# Mutating a minibinder against a Paenibacillus acyl carrier protein

Target, acyl carrier protein from Paenibacillus: MDQTIYSKVKKLLQDVLDLPEAQIMPDTYLYRDLNLESAETLELTFMLEQEFGIKIDSQEFWNLPNVIANRGMFSDGRLSPDAVSSVRQYFTVSDEDLSALASPYDLFNYLTVENMVDFVSAKLEKSENRV

Starting minibinder: SSSEDALYDRFLERLKKRLKRINRIIKRLSSDDDDDSRRRRRREKEEVKEKARPLGPFLVPREVDSDAYREAFERVIDRYLDDDDD

The predicted pose of the binder on its target:
Amino acid sequence: MDQTIYSKVKKLLQDVLDLPEAQIMPDTYLYRDLNLESAETLELTFMLEQEFGIKIDSQEFWNLPNVIANRGMFSDGRLSPDAVSSVRQYFTVSDEDLSALASPYDLFNYLTVENMVDFVSAKLEKSENRV
Amino acid sequence: SSSEDALYDRFLERLKKRLKRINRIIKRLSSDDDDDSRRRRRREKEEVKEKARPLGPFLVPREVDSDAYREAFERVIDRYLDDDDD
Repeated sequence: MDQTIYSKVKKLLQDVLDLPEAQIMPDTYLYRDLNLESAETLELTFMLEQEFGIKIDSQEFWNLPNVIANRGMFSDGRLSPDAVSSVRQYFTVSDEDLSALASPYDLFNYLTVENMVDFVSAKLEKSENRV
Repeated sequence: SSSEDALYDRFLERLKKRLKRINRIIKRLSSDDDDDSRRRRRREKEEVKEKARPLGPFLVPREVDSDAYREAFERVIDRYLDDDDD
């Protein structure tokens, strides 16, 4: 995990959520522990793009649960194999977690600060390679 | 108004707060009063609107109608981003 990116992400979260610095750790869950909702996710998307000069695609990261729902990739309590592969790219989930889902939107409960830092780091590496 | 209106107000105030913060940043980044800066601010606002629409459905409180909440969510987005380019 990149420590410089972590420090910036931590500050953005504190600013958006008005939270004490001491309560944010790499293993903190964004939605389950910090009570994020759609409104905070929208502001964080904007802030990450501005701070890091990245674009968060409508089919990646925290947009993935909505993509899964809209494409019918979750049925009978199970993600399709392609959805599982994509989810593991962004979220901290076990096989037990995946089998316990009631909807694709439950995936937000498995998104950590470290997942967010790693996503930003990966986006920046692609941007630097293009320039 | 009804108890349903009070419920929507509770859930939508968070969105209004976030949009006001976003709008303030957009104005600071393109503060010039020329046509290029106004066009850039409108483009940024349209991008925010496009990213907001998929987010509305996934955190709907159980006690509200999901379609009614989504419509209210989209109206707040349009009001705070479309009308405020002054």

All structures and binding effects described here are predicted by computation, and none has been measured.

## Trial 1: p.Leu19Phe and p.Arg21Phe

The binder mutations p.Leu19Phe and p.Arg21Phe, both in helix 1, are predicted to destabilize the complex greatly. In the parent sequence, Arg21 forms salt bridges with target Asp18 and Glu43 and hydrogen-bonds to the Asp15 backbone, while binder Leu19 only grazes target Leu42. The variant has no reliable pose. Losing a positive charge among acidic residues is a plausible cause, though added bulk at position 19 may contribute.

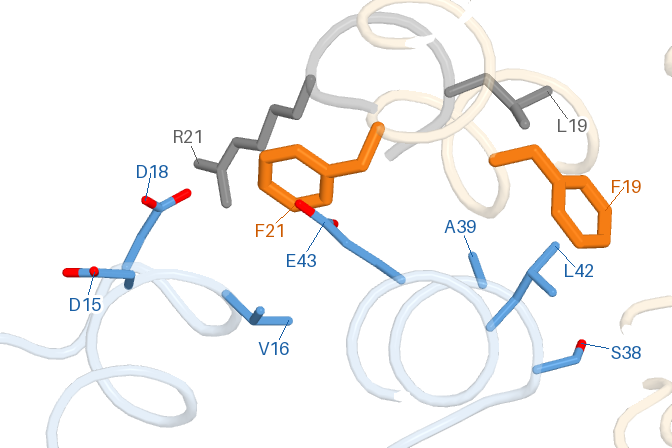
Mutations p.Arg21Phe and p.Leu19Phe, with old side chains gray, new ones orange, and target residues including Asp15, Asp18, Leu42 and Glu43 blue. The close-ups each come from a single predicted structure, whose polar contacts are dashed; the discussion ignores those that don't recur across predictions.

## Trial 2: p.Leu15Asp and p.Leu59Phe

A large destabilization is predicted for p.Leu15Asp with p.Leu59Phe. Binder Leu15 in helix 1 originally rests on target Ala39, and the binder's loop residue Leu59 lies against target Glu37 and Ser38. No dependable arrangement emerges afterward. Aspartate may be repelled by this acidic surface, or the phenyl ring may fit poorly in the loop.

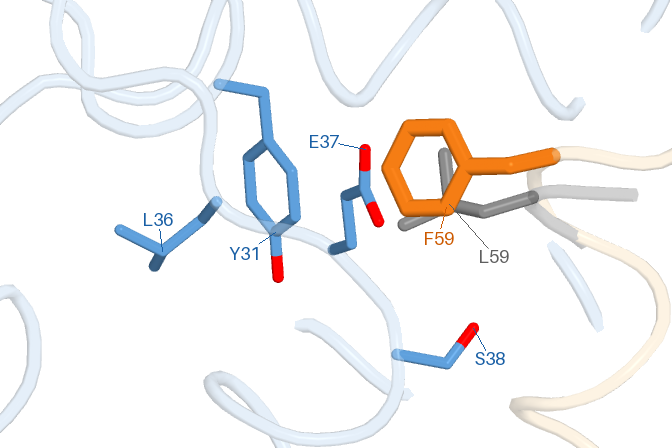
Mutation p.Leu59Phe beside target Tyr31, Leu36, Glu37 and Ser38.

## Trial 3: p.Ile25Ala and p.Ile26Ser

Together, p.Ile25Ala and p.Ile26Ser in helix 1 are predicted to destabilize the complex. Both isoleucines cover target Phe46, and Ile25 also reaches target Met47. The alanine keeps only Met47, and the serine merely brushes target Gln50. Binder Lys51 picks up Phe46, but binder Leu15 and Val48 lose target Ala39 and Leu42, respectively. The smaller side chains probably bury this hydrophobic patch less well.

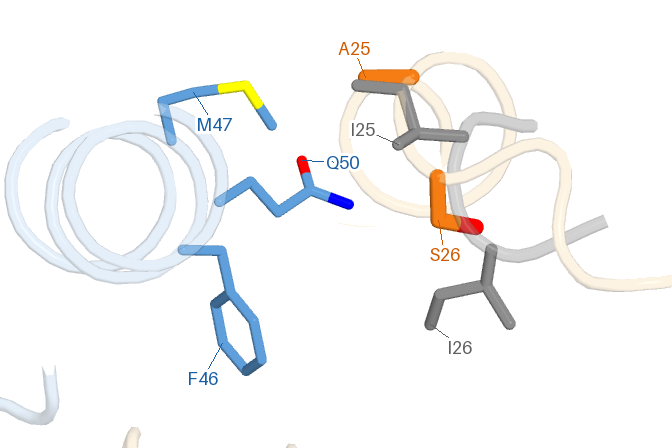
Mutations p.Ile25Ala and p.Ile26Ser with target Phe46, Met47 and Gln50.

## Trial 4: p.Val48Met and p.Leu55Gly

Making p.Val48Met and p.Leu55Gly in helix 2 leaves predicted stability about the same, so the parent sequence stays. Methionine retains valine's contacts with target Leu42 and Phe46. Glycine gives up leucine's packing against target Ser38, Thr41 and Leu42, and its backbone hydrogen bond to Ser38. The pose shifts: binder Pro57 meets target Ser58 and Asn66, and binder Phe58 trades target Tyr105 for Leu42. These gains may offset the losses.

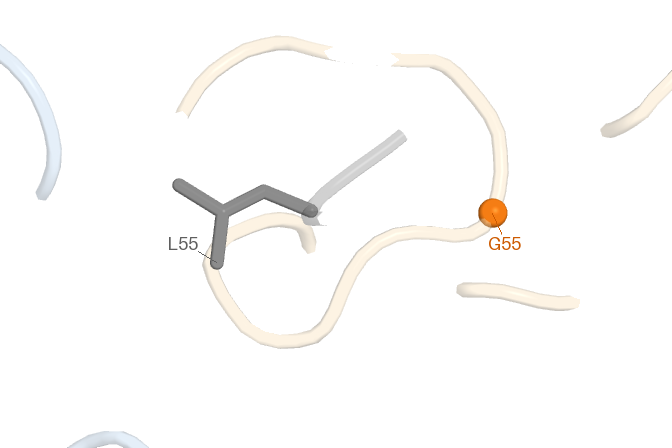
Mutation p.Leu55Gly, with the old binder superimposed on the new pose.

## Trial 5: p.Arg14Met and p.Arg18Ile

The helix 1 pair p.Arg14Met and p.Arg18Ile is predicted to destabilize the complex severely. Binder Arg14 forms salt bridges with target Glu37 and Glu40, as binder Arg18 does with Glu40 and Glu43. They also hydrogen-bond to the target backbone, at Asn35 and Val16 respectively. Hydrophobic replacements can supply neither interaction, which likely explains why the variant cannot be placed with confidence.

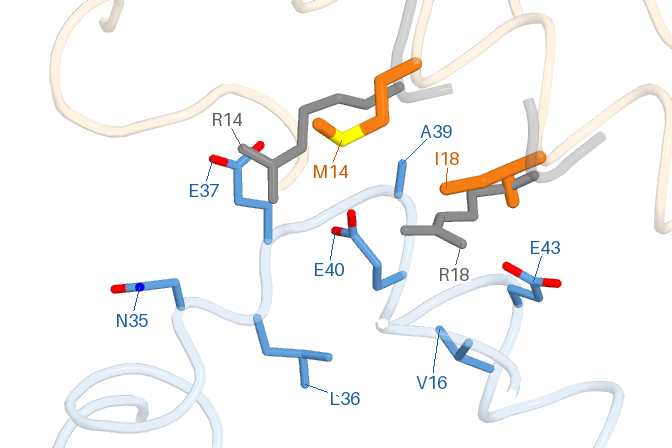
Mutations p.Arg18Ile and p.Arg14Met near target Val16, Asn35, Glu37, Glu40 and Glu43.

## Trial 6: p.Ile26Ser and p.Glu44Met

With p.Ile26Ser and p.Glu44Met, the complex is predicted to be about as stable as before, and the pair is not kept. Binder position 26 loses its hold on target Phe46. In helix 2, where Glu44 hardly reaches target Phe46 and Gln50, methionine now lies against the Phe46 ring. One hydrophobic contact may be substituting for another.

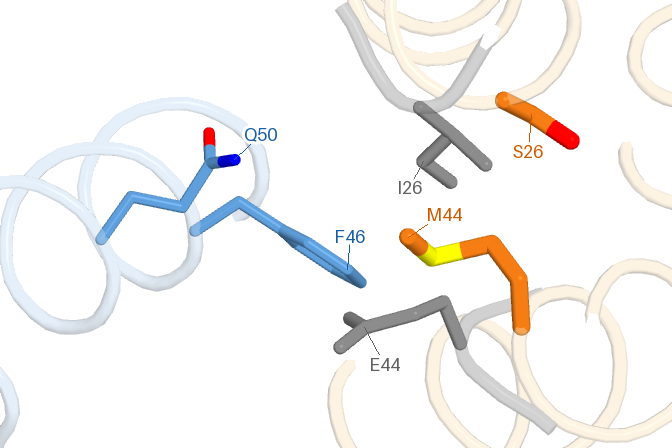
Mutations p.Glu44Met and p.Ile26Ser beside target Phe46 and Gln50.

## Trial 7: p.Arg18Glu and p.Phe58Leu

Combining p.Arg18Glu with p.Phe58Leu is predicted to destabilize the complex sharply. Binder Arg18 normally pairs with target Glu40 and Glu43, while Phe58 in the binder's loop sits against target Ser38, Tyr105 and Phe108. The variant finds no convincing pose. Charge reversal probably turns attraction into repulsion, and losing the aromatic ring may add to the cost.

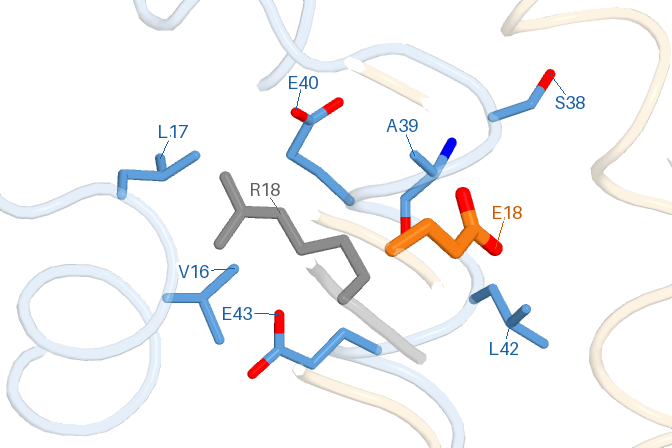
Mutation p.Arg18Glu overlaid on the earlier pose, with target Val16, Ala39, Glu40 and Glu43.

## Trial 8: p.Arg14Gln and p.Val48Pro

For p.Arg14Gln with p.Val48Pro, the prediction is strong destabilization. Glutamine can donate hydrogen bonds but lacks the charge that binder Arg14 offers target Glu37 and Glu40. Proline could distort helix 2 just where Val48 meets target Leu42 and Phe46. The new pose is uncertain, and either mutation could be responsible.

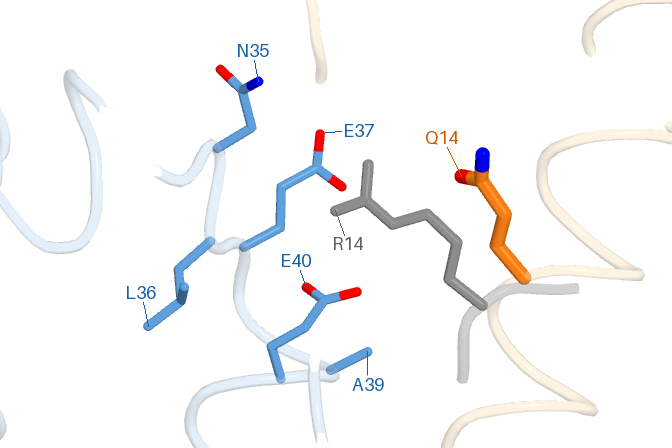
Mutation p.Arg14Gln laid onto the earlier pose, near target Asn35, Glu37 and Glu40.

## Trial 9: p.Leu19Phe and p.Phe58Tyr

Introducing p.Leu19Phe and p.Phe58Tyr is predicted to destabilize the complex greatly, leaving no trustworthy pose. Binder Leu19 scarcely meets target Leu42, so its contacts explain little, though a larger ring might disturb the binder's own packing. Tyrosine adds a hydroxyl that may be hard to accommodate where binder Phe58 meets target Tyr105 and Phe108.

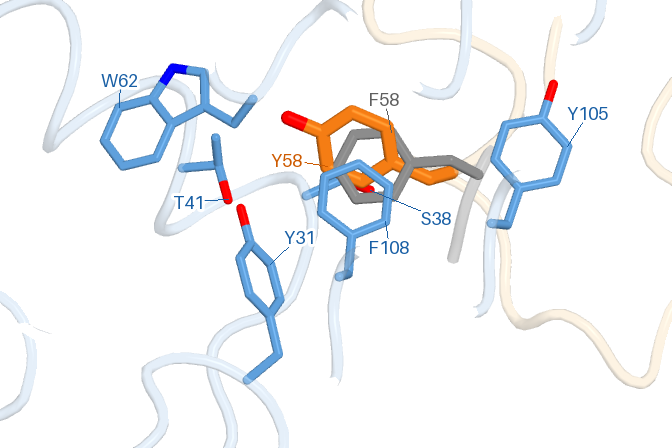
Mutation p.Phe58Tyr among target Tyr31, Ser38, Trp62, Tyr105 and Phe108.

## Trial 10: p.Arg14Tyr and p.Arg21Leu

The complex is predicted to be heavily destabilized by p.Arg14Tyr and p.Arg21Leu. Neither new side chain can reproduce the salt bridges from binder Arg14 to target Glu37 and Glu40, or from binder Arg21 to target Asp18 and Glu43. No clear binding mode remains, suggesting that these charges help position helix 1.

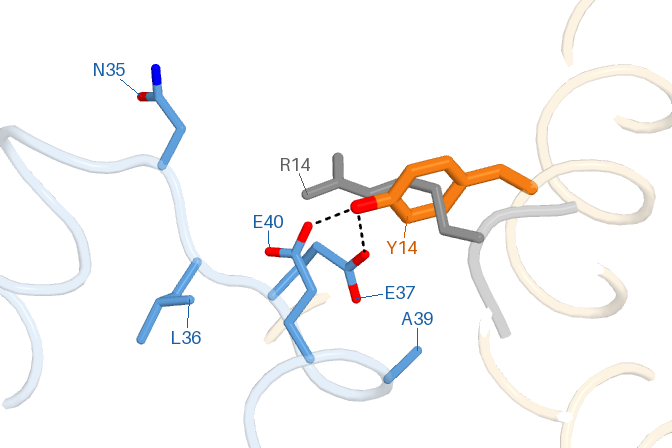
Mutation p.Arg14Tyr with target Asn35, Glu37, Ala39 and Glu40.

## Trial 11: p.Arg18Lys and p.Leu55Val

Pairing p.Arg18Lys with p.Leu55Val brings a large predicted destabilization, and the binder's placement becomes unreliable. Lysine keeps the charge but may not span target Glu40, Glu43 and the Val16 backbone as arginine's broad guanidinium group does. Valine has less reach than leucine toward target Thr41 and Leu42, and is less suited to a helix. Since glycine at position 55 is tolerated in trial 4, suspicion leans toward the lysine, although it is not tested alone.

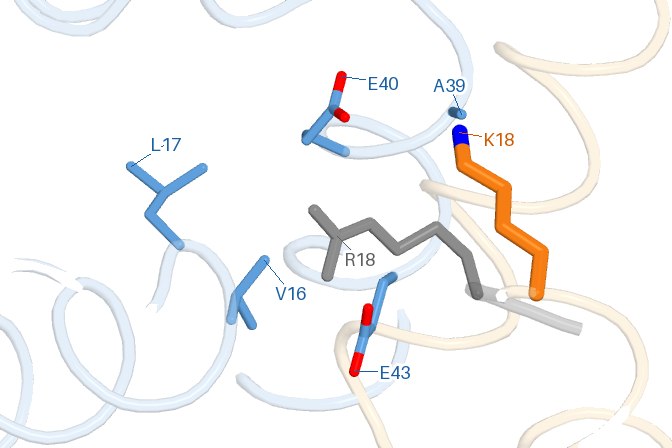
Mutation p.Arg18Lys superimposed on the earlier pose, with target Val16, Glu40 and Glu43.

## Trial 12: p.Arg14Leu and p.Ile22Trp

Mutations p.Arg14Leu and p.Ile22Trp are predicted to destabilize the complex severely. Binder Ile22 in helix 1 fits against target Leu42, Glu43 and Phe46, where tryptophan may be too large. Leucine also removes the charge facing target Glu37 and Glu40. The variant yields no credible pose, and the two effects cannot be separated.

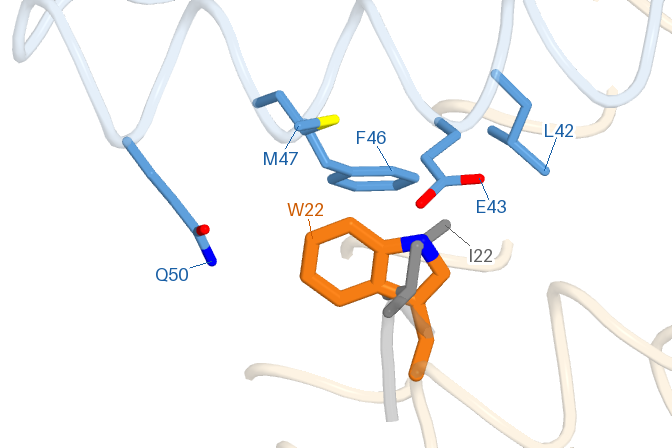
Mutation p.Ile22Trp beside target Leu42, Glu43, Phe46, Met47 and Gln50.

## Trial 13: p.Ile25Val and p.Glu44Met

Mutations p.Ile25Val and p.Glu44Met are predicted to stabilize the complex greatly, and both enter the parent sequence. Binder Val25 keeps isoleucine's contacts with target Phe46 and Met47, while Met44 turns a marginal contact into packing against Phe46. Binder Leu55 and Phe58 lose target Thr41 and Tyr105, respectively.

Unlike in trial 6, Met44 arrives with binder Ile26 still present, so fuller burial of target Phe46 is a reasonable explanation. The valine may also matter, though its unchanged partners do not show how.

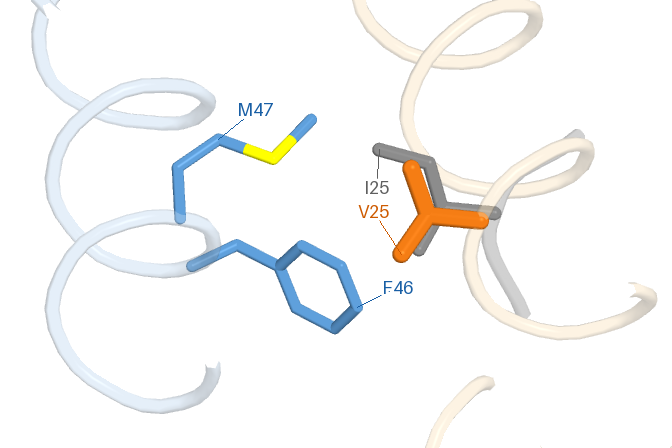
Mutation p.Ile25Val with target Phe46 and Met47.

## Trial 14: p.Glu47Arg and p.Pro54Glu

In helix 2, p.Glu47Arg and p.Pro54Glu are predicted to stabilize the complex, and both are carried forward. Binder position 47 exchanges a salt bridge with target Lys55 for one with target Glu49 and gains a hydrogen bond to the Ile56 backbone, although the arginine lies near the like charge of Lys55.

Where proline has no steady partner, binder Glu54 rests against target Ser58 and makes a backbone hydrogen bond to Asn66. These additions apparently outweigh losses elsewhere, including the salt bridge from binder Lys51 to target Glu49.

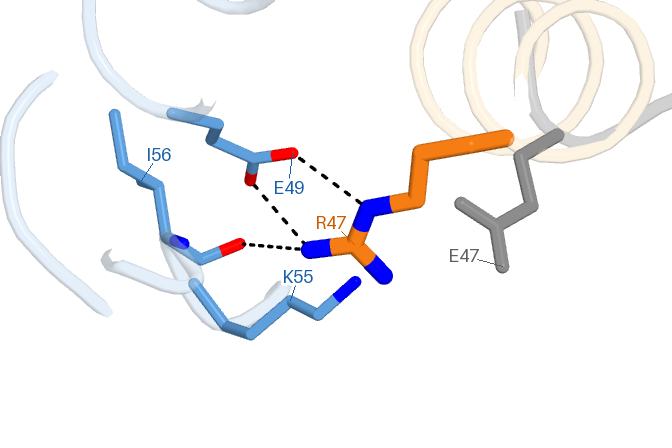
Mutation p.Glu47Arg near target Glu49, Lys55 and Ile56.

## Trial 15: p.Arg14Asn and p.Glu54Asn

Relative to the new parent sequence, p.Arg14Asn with p.Glu54Asn is predicted to destabilize the complex. Binder Asn14 hydrogen-bonds to target Glu37 and Glu40 and touches Ala39, but the salt bridges and the bond to the Asn35 backbone disappear. Binder Asn54 preserves the contacts with target Ser58 and Asn66, making the loss of arginine the likelier cause.

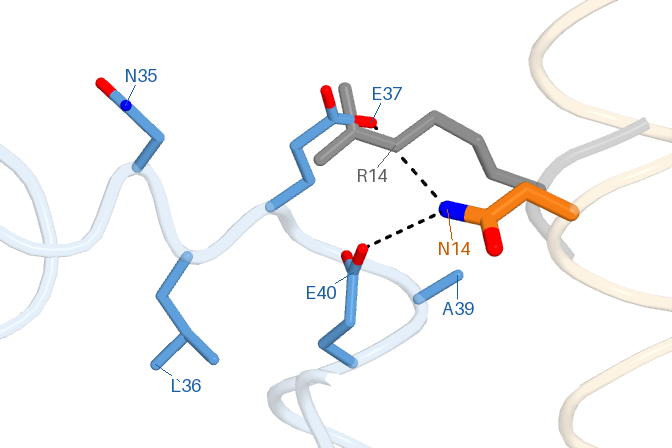
Mutation p.Arg14Asn beside target Asn35, Glu37, Ala39 and Glu40.

## Trial 16: p.Arg47Tyr and p.Arg62Glu

The predicted effect of p.Arg47Tyr and p.Arg62Glu is roughly neutral, and the parent sequence stands. Binder Tyr47 lies against target Glu49 and hydrogen-bonds to it. Arginine's salt bridge and its bond to the target Ile56 backbone are gone, but so is the like charge beside target Lys55, which may even the balance. In the binder's loop, position 62 loses only a glancing contact with target Tyr105.

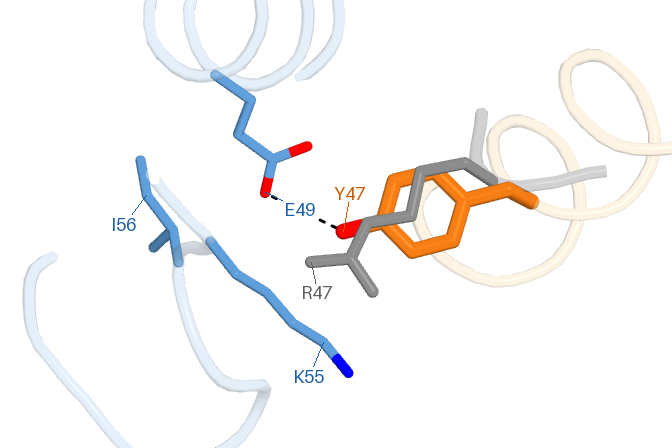
Mutation p.Arg47Tyr with target Glu49, Lys55 and Ile56.

## Trial 17: p.Arg21Phe and p.Glu54Asn

Applying p.Arg21Phe and p.Glu54Asn is predicted to destabilize the complex, so neither is retained. Binder Phe21 leans on target Glu43 and Met47 but cannot replace arginine's salt bridge to Glu43 or its hydrogen bonds to the Asp15 and Val16 backbones. Binder Asn54 now only skims target Ser58 and Asn66, and binder Arg14 and Leu15 lose target Asn35 and Ala39, respectively. Looser anchoring of helix 1 probably contributes, perhaps along with the change at position 54.

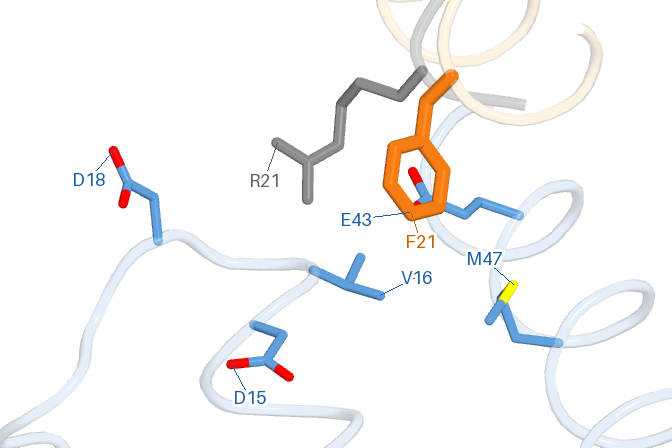
Mutation p.Arg21Phe near target Asp15, Val16, Asp18, Glu43 and Met47.

## The resulting design

The best design comes from trial 14 and carries p.Ile25Val, p.Glu44Met, p.Glu47Arg and p.Pro54Glu. Together they are predicted to stabilize the complex greatly relative to the start, with a confidently modelled interface.

Final sequence: SSSEDALYDRFLERLKKRLKRINRVIKRLSSDDDDDSRRRRRRMKERVKEKARELGPFLVPREVDSDAYREAFERVIDRYLDDDDD

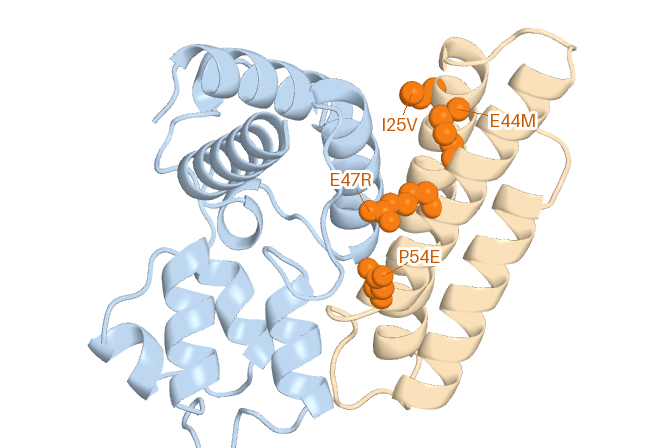
The whole final complex, with the target pale blue, the binder pale orange and side chains that differ from the start as orange spheres.

## What this target wants from a binder

The predictions favor arginine at binder positions 14, 18 and 21, facing target Glu37, Glu40 and Glu43 and nearby backbone groups. Every variant replacing one of them fares worse, even with lysine at 18, although each carries a second mutation.

They also favor surrounding the target's Leu42, Phe46 and Met47 patch with medium-sized hydrophobic side chains: binder Ile22, Val25, Ile26, Met44 and Val48. Nearby, binder Leu55 covers target Thr41 and Leu42, while binder Phe58 and Leu59 meet an aromatic area that includes target Tyr31 and Phe108. Helix 2 appears more adaptable. Arginine or tyrosine at binder position 47 can engage target Glu49, and binder Glu54, introduced alongside Arg47, extends the interface to target Ser58 and Asn66.

The predictions argue against neutralizing or reversing the helix 1 charges and against shrinking binder positions 25 and 26 together. Aspartate at 15, proline at 48, aromatic residues at 19, 22 or 59, and replacements for Phe58 also call for caution, since they appear only in pairs predicted to destabilize the complex strongly.